Researcher: The target is the pyrroloquinoline quinone biosynthesis peptide chaperone PqqD: MTWRPVLARTVALRHDRVRDTDLLLLPERVVVLHGRAGGVLRLCDGSRAVPEIVAVLSAAFPGAPVAAEVPEFLSALRKEGWLR

The starting nanobody, numbered sequentially along its chain, is: EVQLLESGGGEVQPGGSLRLSCAASGFTFSKYTTSWYRQAPGKQREWVSTITSKGSYDYAESVKGRFTISRDNAKNTLYLQMSSLRAEDTAVYYCAAKDAWMRISIYESRPAKEYWGQGTLVTVKP

This is the structural model for those sequences.
């Protein structure tokens, strides 16, 4: 079964223009997204399976550890309940 | 003091095998994604393989099926088992430890860190 990640209904992705950084707004706190985390989560709109997300990012960032890190990152956020 | 120290390089005949090791000290090894890179004479450094602290991995197409990356967090050591070696595998092999490409934190903002070893030479004889 192919997972097409999307943010949980209680979670919002926001860009902080003052600090030029991405934030994840959770029910009880705000966390800061570093590196490519915000960009990866912008691809998680329910329209792309994880392999499609990896393919898009591998093409955009040759030599980056996309296939190793992206699935692990998304799975961790699913486990936290932040992605569905 | 941060150190990454590669070992296990040497000369080998085509089709042979070598096991590279990278011993880490001076930082929390288990926090970092670890990789092997290589640089042949006159060429740009190229990515070989990556393994995350949780064990997810990937390989460059040129080495898939021949190289196996692994790590032992208890021993602070990264490994590369190389088999079916070819002349084009001749290079200096570098160990690297880098912050994860995607990070999440509460209140913390710091530059991404990366550490490199000095390399170990692998020569595959013609």
């Amino acid at each position: 079964m192919t997972w097409r990640p999307v943010l949980a209904r209680t979670v919002a992705l926001r860009h902080d223009r003052v600090r030029d950084t991405d934030l994840l707004l959770l029910p009880e706190r705000v966390v800061v997204l570093h590196g490519r985390a915000g960009g990866v989560l912008r691809l998680c709109d329910g329209s792309r399976a994880v392999p499609e997300i990896v393919a898009v990012l591998s093409a955009a960032f040759p030599g980056a550890p996309v296939a190793a890190e992206v699935p692990e990152f998304l799975s961790a956020l699913r486990k936290e309940g932040w992605l569905r | 003091e941060v150190q990454l120290l590669e070992s296990g390089g040497g000369e080998v005949q085509p089709g042979g095998s070598l096991r590279l090791s990278c011993a880490a000290s001076g930082f929390t090894f288990s926090k970092y994604t670890t990789s092997w890179y290589r640089q042949a004479p006159g060429k740009q450094r190229e990515w070989v393989s990556t393994i995350t602290s949780k064990g997810s991995y990937d390989y460059a197409e040129s080495v898939k099926g021949r190289f196996t990356i692994s790590r032992d967090n208890a021993k602070n050591t990264l490994y590369l088992q190389m088999s079916s070696l070819r002349a084009e595998d001749t290079a200096v092999y570098y160990c690297a430890a880098k912050d994860a490409w995607m990070r999440i934190s509460i209140y913390e903002s710091r530059p991404a860190k990366e550490y490199w070893g000095q390399g170990t030479l692998v020569t595959v004889k013609p």

Modeller: All structures and binding outcomes here are computed rather than measured.

Researcher: The first mutant has serine in place of Asp58 in CDR2 and leucine in place of Arg103 in CDR3. Asp58 touches target Ala67, while Arg103 lies against target His34, their backbones hydrogen-bonded. How does recognition change?

Modeller: It is predicted to worsen, so the starting design remains the current lead. No reliable pose emerges, and the two mutations' effects cannot be separated.

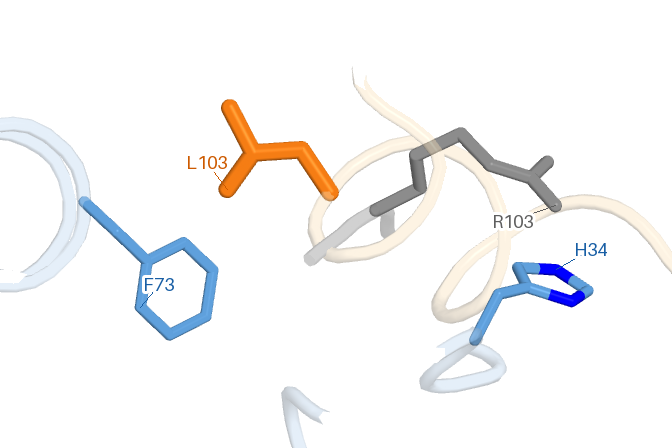
Leucine (orange) in place of Arg103 (gray), overlaid on the earlier pose, with target His34 and Phe73 (blue). Only one of the repeated predictions is pictured each time, with dashes for its possible hydrogen bonds; the text counts only contacts that most of the models share.

Researcher: Take glutamate in place of both Met102 and Arg103. In CDR3, Met102 nestles among target Arg36, Ala37, Val40, Glu69, Val70 and Phe73. Tighter, looser or the same?

Modeller: Looser, by prediction, with no dependable pose. Burying a negative charge in a largely nonpolar pocket beside target Glu69 is probably costly, though losing Arg103 may also matter.

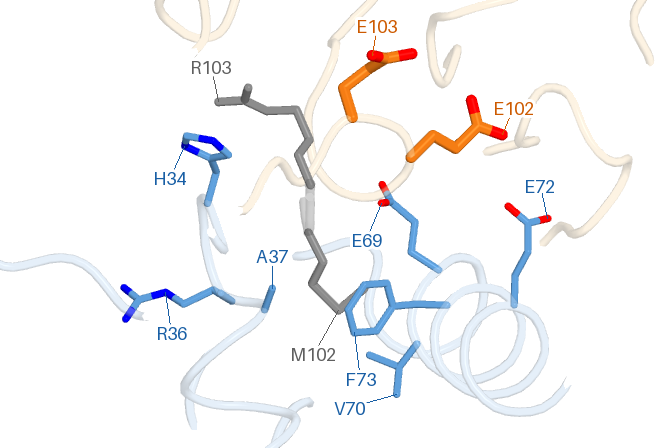
Glutamate in place of Met102 and Arg103, overlaid on the earlier pose, with target His34, Glu69 and Phe73.

Researcher: What do leucines in place of Ala100 and Ser109 do to binding strength? These CDR3 residues only graze target Glu69 and His34, respectively.

Modeller: Predicted strength decreases. There may be too little room for leucine at either site, but the pose is too uncertain to tell.

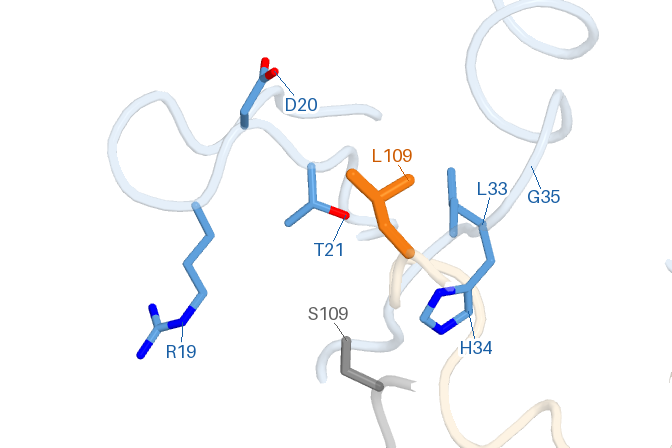
Leucine in place of Ser109, overlaid on the earlier pose, with target Arg19, Asp20 and His34.

Researcher: How is recognition altered by asparagine in place of Met102, the pocket residue, and leucine in place of Arg103, beside target His34?

Modeller: It is expected to worsen, and no clear pose is available. Short, polar asparagine would plausibly fill the pocket poorly, although the leucine could share the blame.

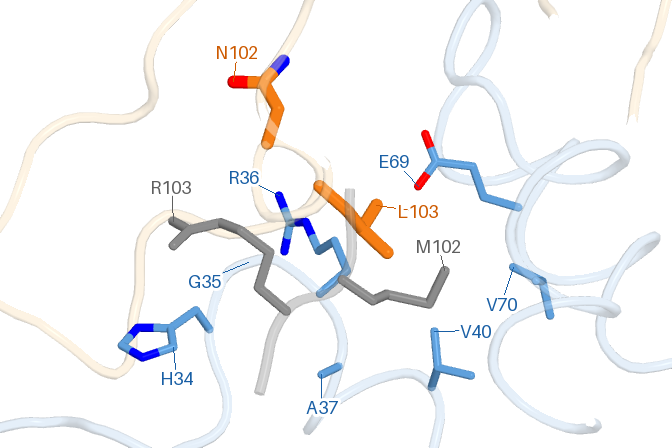
Asparagine in place of Met102 and leucine in place of Arg103, overlaid on the earlier pose, with target His34, Val40 and Val70.

Researcher: What is the verdict on leucine in place of Gly55 and arginine in place of Ser56? In CDR2, Gly55 brushes target Glu72 and Ser56 hydrogen-bonds to it.

Modeller: Looser predicted binding, without a trustworthy pose. Arginine might seem to suit a glutamate, but this turn may need small residues, or glycine's backbone freedom.

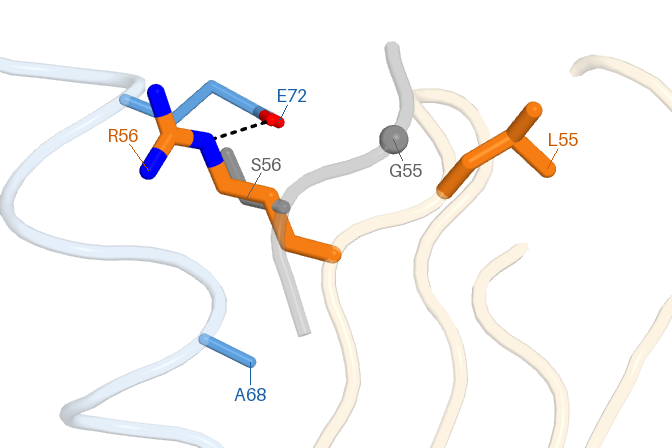
Leucine in place of Gly55 and arginine in place of Ser56, with target Ala68 and Glu72.

Researcher: And leucine in place of Ser56 alone, replacing that partner of target Glu72?

Modeller: Computed binding strength decreases. The pose is uncertain, but both replacements tried here remove a small hydroxyl side chain, which suggests its hydrogen bond or its compact fit matters.

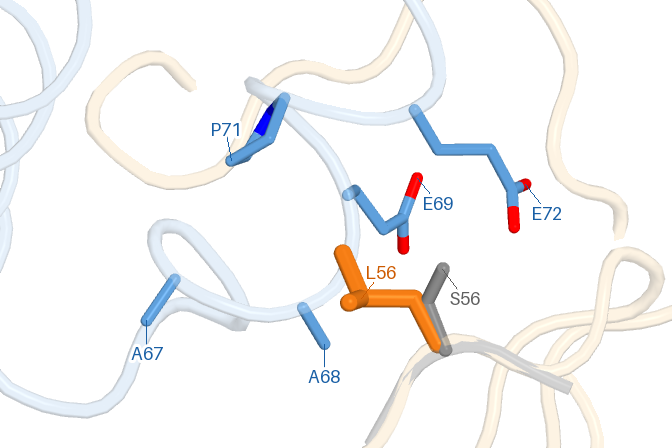
Leucine in place of Ser56, overlaid on the earlier pose, with target Ala68 and Glu72.

Researcher: How does serine in place of Arg110 affect recognition? This CDR3 arginine makes no lasting contact with the target.

Modeller: Predicted recognition improves, and this mutant becomes the current lead. Ser110 rests against target His34, the backbone of binder Tyr107 hydrogen-bonds to that histidine, and binder Glu108 reaches target Arg19. Binder Thr33 and Trp101 lose their packing against target Glu69 and Pro65, respectively. The smaller residue probably lets the loop settle around His34.

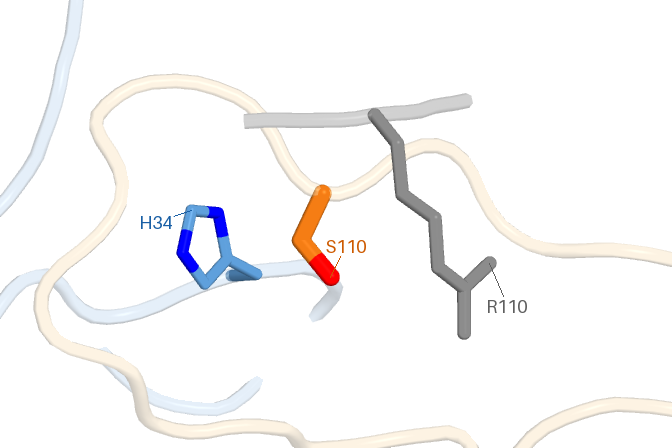
Serine in place of Arg110, with target His34.

Researcher: Consider valine in place of Ile104 and threonine in place of Ser105, in CDR3. Ile104 sits among target Val31, Leu33, Phe73, Leu77 and Trp82. Ser105 pairs backbones with target Val32 and hydrogen-bonds to His34. Tighter or looser?

Modeller: Far looser in the prediction, with no convincing pose. Both mutations look conservative, yet valine may underfill the hydrophobic pocket, and threonine's extra methyl may crowd the paired strands.

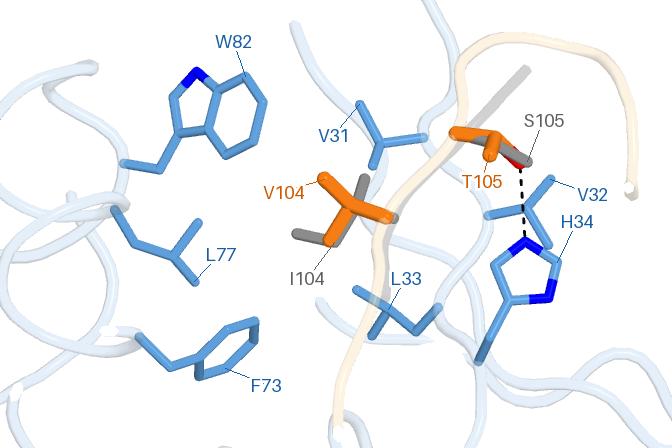
Valine in place of Ile104 and threonine in place of Ser105, with target Val32, Leu33, Phe73 and Trp82.

Researcher: What is the impact of serine in place of Arg103 and glutamine in place of Ser110? Both existing residues lean on target His34.

Modeller: Predicted binding strength falls sharply. No pose is dependable, but either mutation could disturb the fit around that histidine.

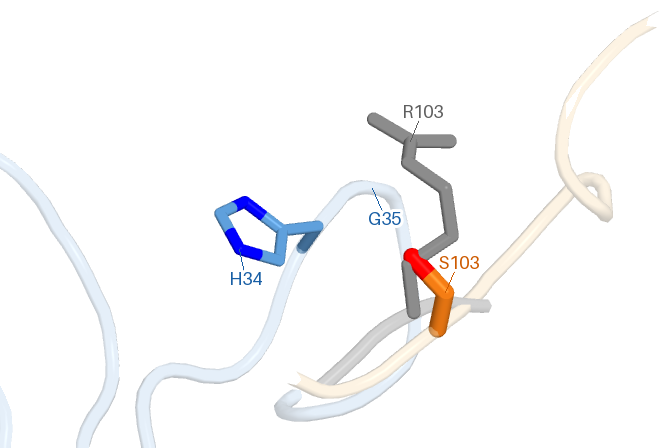
Serine in place of Arg103, with target His34 and Gly35.

Researcher: Does glutamine in place of Ile106, a CDR3 residue that just skims target Val32, alter recognition?

Modeller: Predicted recognition is essentially unchanged, and the current lead keeps isoleucine. Glutamine skims Val32 too, so this side chain probably contributes little.

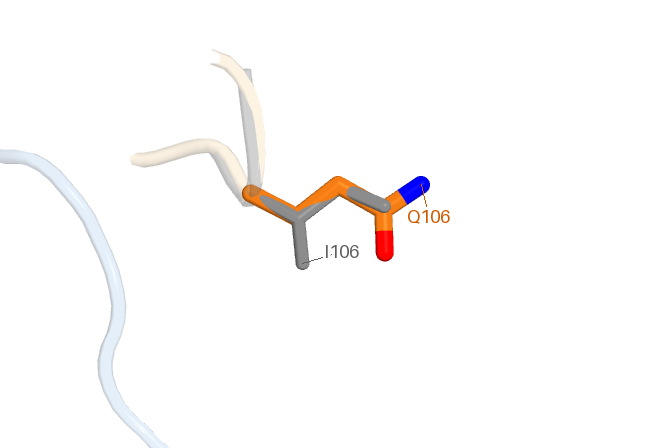
Glutamine in place of Ile106, with no target residue near enough to draw.

Researcher: Give a verdict on serine in place of Ala100 and phenylalanine in place of Trp101. Ala100 hardly meets target Glu69. Trp101 contacts target Arg36, Phe61, Ala64, Val66 and Val70, and its backbone hydrogen-bonds to Arg36 and Glu69.

Modeller: Tighter, as modelled, and both mutations join the current lead. Ser100 hydrogen-bonds to Glu69. Phe101 keeps the backbone bonds, and trades packing against target Phe61 and Ala64 for Pro65 and Glu69. The gain could come from the new hydroxyl, a better-fitting ring or both.

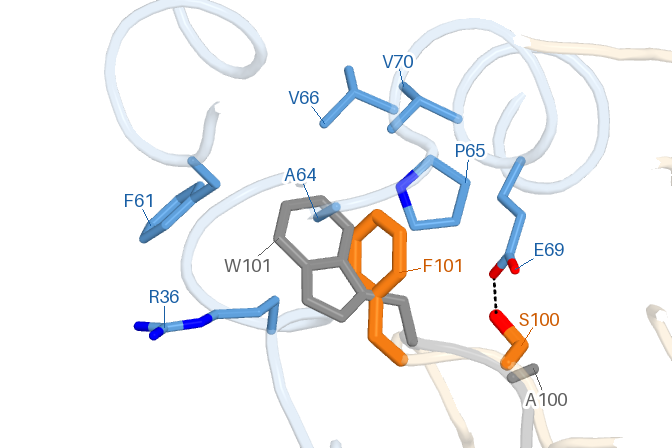
Serine in place of Ala100 and phenylalanine in place of Trp101, with target Arg36, Pro65, Val66 and Glu69.

Researcher: What happens to binding strength with isoleucine in place of Ser105, which bonds to target Val32 and His34?

Modeller: It is predicted to drop steeply, leaving no reliable pose. Isoleucine has no hydroxyl to offer His34, and its branched bulk may disrupt the backbone pairing.

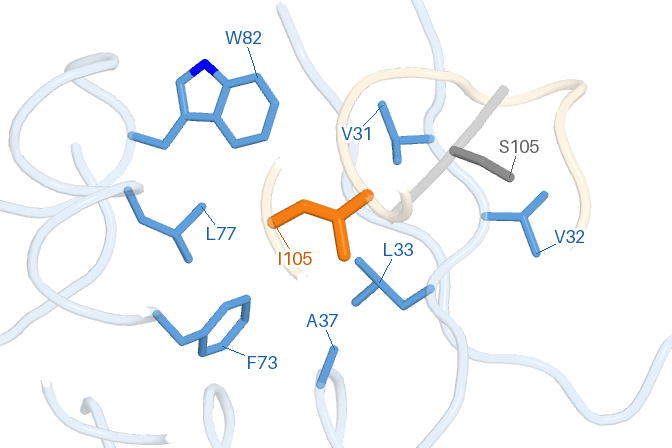
Isoleucine in place of Ser105, with target Val31, Val32 and Leu33.

Researcher: How does recognition respond to serine in place of Asp58, plus phenylalanine in place of that same Ser105? Asp58 now hydrogen-bonds to the backbone of target Val66 and Ala67, and touches Ala67 and Ala68.

Modeller: Predicted recognition is much worse, and the pose is unresolved. The ring may crowd the strand, while serine gives up a negative charge suited to the start of a target helix. Neither effect is isolated.

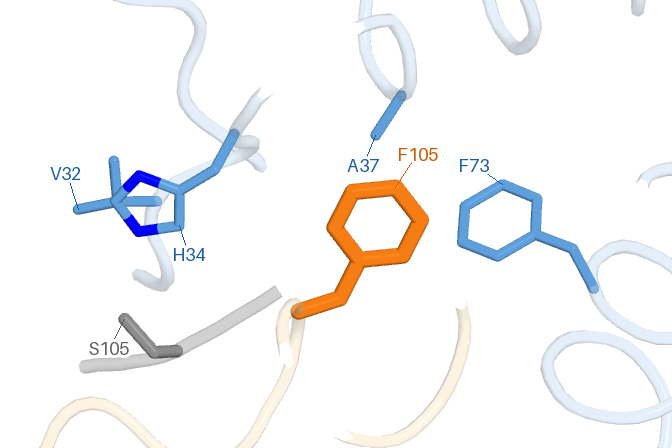
Phenylalanine in place of Ser105, overlaid on the earlier pose, with target Val32 and His34.

Researcher: Is binding tighter or looser with aspartate in place of Glu108 and arginine in place of Ser110? Glu108 forms a salt bridge with target Arg19, and Ser110 touches target His34.

Modeller: Far looser, by prediction. Asp108 loses the bridge and makes a backbone hydrogen bond to His34, while Arg110 finds no steady partner. Binder Phe101 loses its backbone bond to target Arg36 and shifts from Pro65 and Val66 to Ala64, and binder Ile106 meets target Arg29 and Val31. The shorter acid, the returning arginine or both seem to displace the loop.

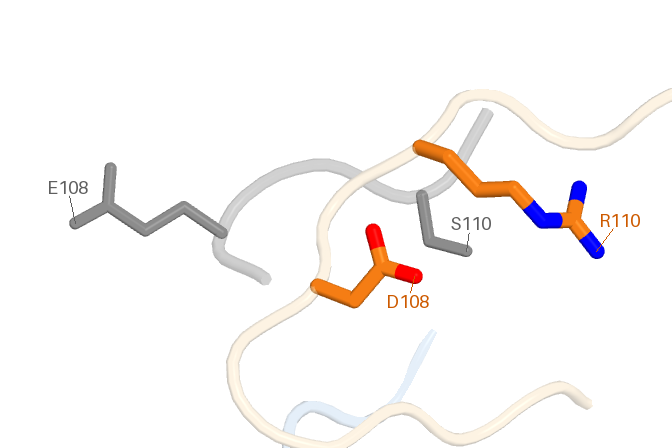
Aspartate in place of Glu108 and arginine in place of Ser110, with the old binder overlaid on the new pose and no target residue near enough to draw.

Researcher: On the current lead, what is the impact of glutamine in place of Ile106, which lightly touches target Val31 and Val32?

Modeller: Computed binding strength is about the same, so the mutation is not kept. Only a faint contact with Val32 remains, again suggesting a peripheral position.

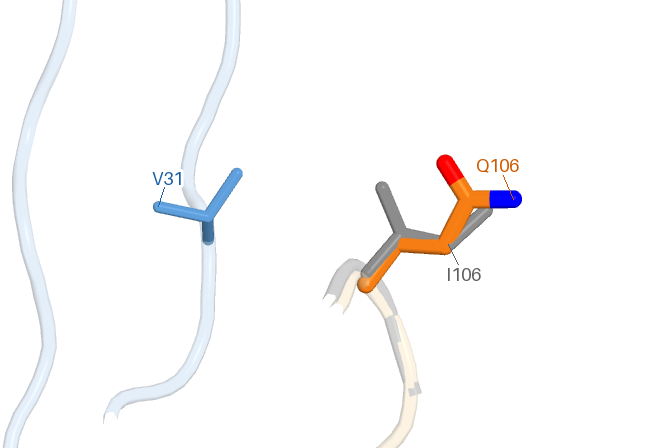
Glutamine in place of Ile106, with target Val31.

Researcher: How does recognition change if glutamine in place of Ile106 comes with serine in place of Thr33? That CDR1 threonine only grazes target Glu69.

Modeller: It is predicted to improve, and both mutations enter the current lead. Ser33 hydrogen-bonds to Glu69, while Gln106 merely brushes target Val32. Since the glutamine alone is neutral, serine probably supplies the gain, perhaps because its hydroxyl orients more freely without threonine's methyl.

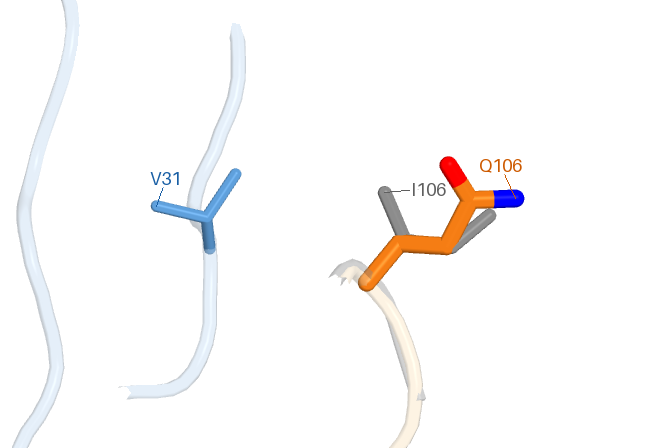
Glutamine in place of Ile106, shown with target Val31.

Researcher: What is the verdict on phenylalanine in place of Ser33, that partner of target Glu69, and tryptophan in place of Tyr57, a CDR2 residue skimming target Ala67 and Ala68?

Modeller: Much looser predicted binding, with no credible pose. Phenylalanine cannot make the hydrogen bond and may crowd Glu69, though the tryptophan could also contribute.

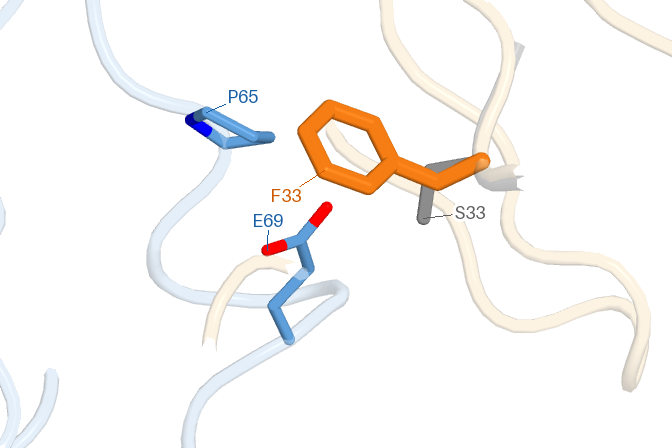
Phenylalanine in place of Ser33, overlaid on the earlier pose, with target Pro65 and Glu69.

Researcher: Which design is best overall?

Modeller: The current lead, carrying Ser33, Ser100, Phe101, Gln106 and Ser110. It is predicted to bind far better than the start, with a confidently modelled interface: EVQLLESGGGEVQPGGSLRLSCAASGFTFSKYSTSWYRQAPGKQREWVSTITSKGSYDYAESVKGRFTISRDNAKNTLYLQMSSLRAEDTAVYYCAAKDSFMRISQYESSPAKEYWGQGTLVTVKP

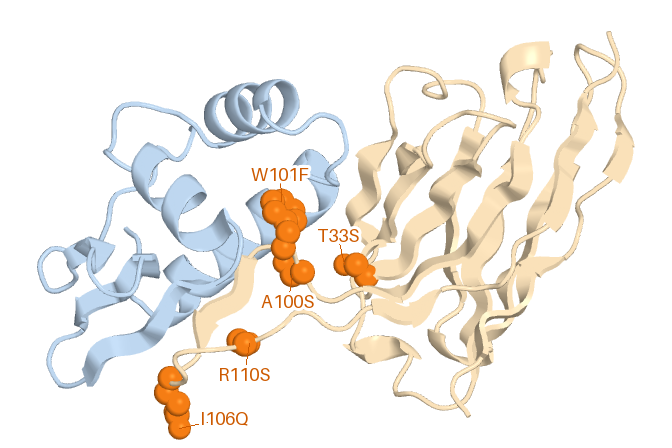
The final complex, with the target pale blue, the binder pale orange and side chains that differ from the start as orange spheres.

Researcher: What does this target want from a binder?

Modeller: The predictions favor a CDR3 that pairs its backbone with target Val32, His34 and Arg36 while filling the neighboring hydrophobic surfaces. That calls for an aromatic ring at binder position 101, methionine at 102 and isoleucine at 104.

Around this core, they favor small hydroxyl side chains facing the target's acidic helix: Ser33 and Ser100 for Glu69, and Thr52 and Ser56 for Glu72. Binder Arg103, Ser105 and Ser110 surround target His34, binder Glu108 pairs with target Arg19, and binder Asp58 meets the backbone where the helix begins. Position 106 accepts isoleucine or glutamine.

They argue against bulk at binder positions 56, 105 and 110. Less certainly, because those mutations come in pairs, they also disfavor polar residues at 102, shorter ones at 104 or 108, and large ones at 33 or 100.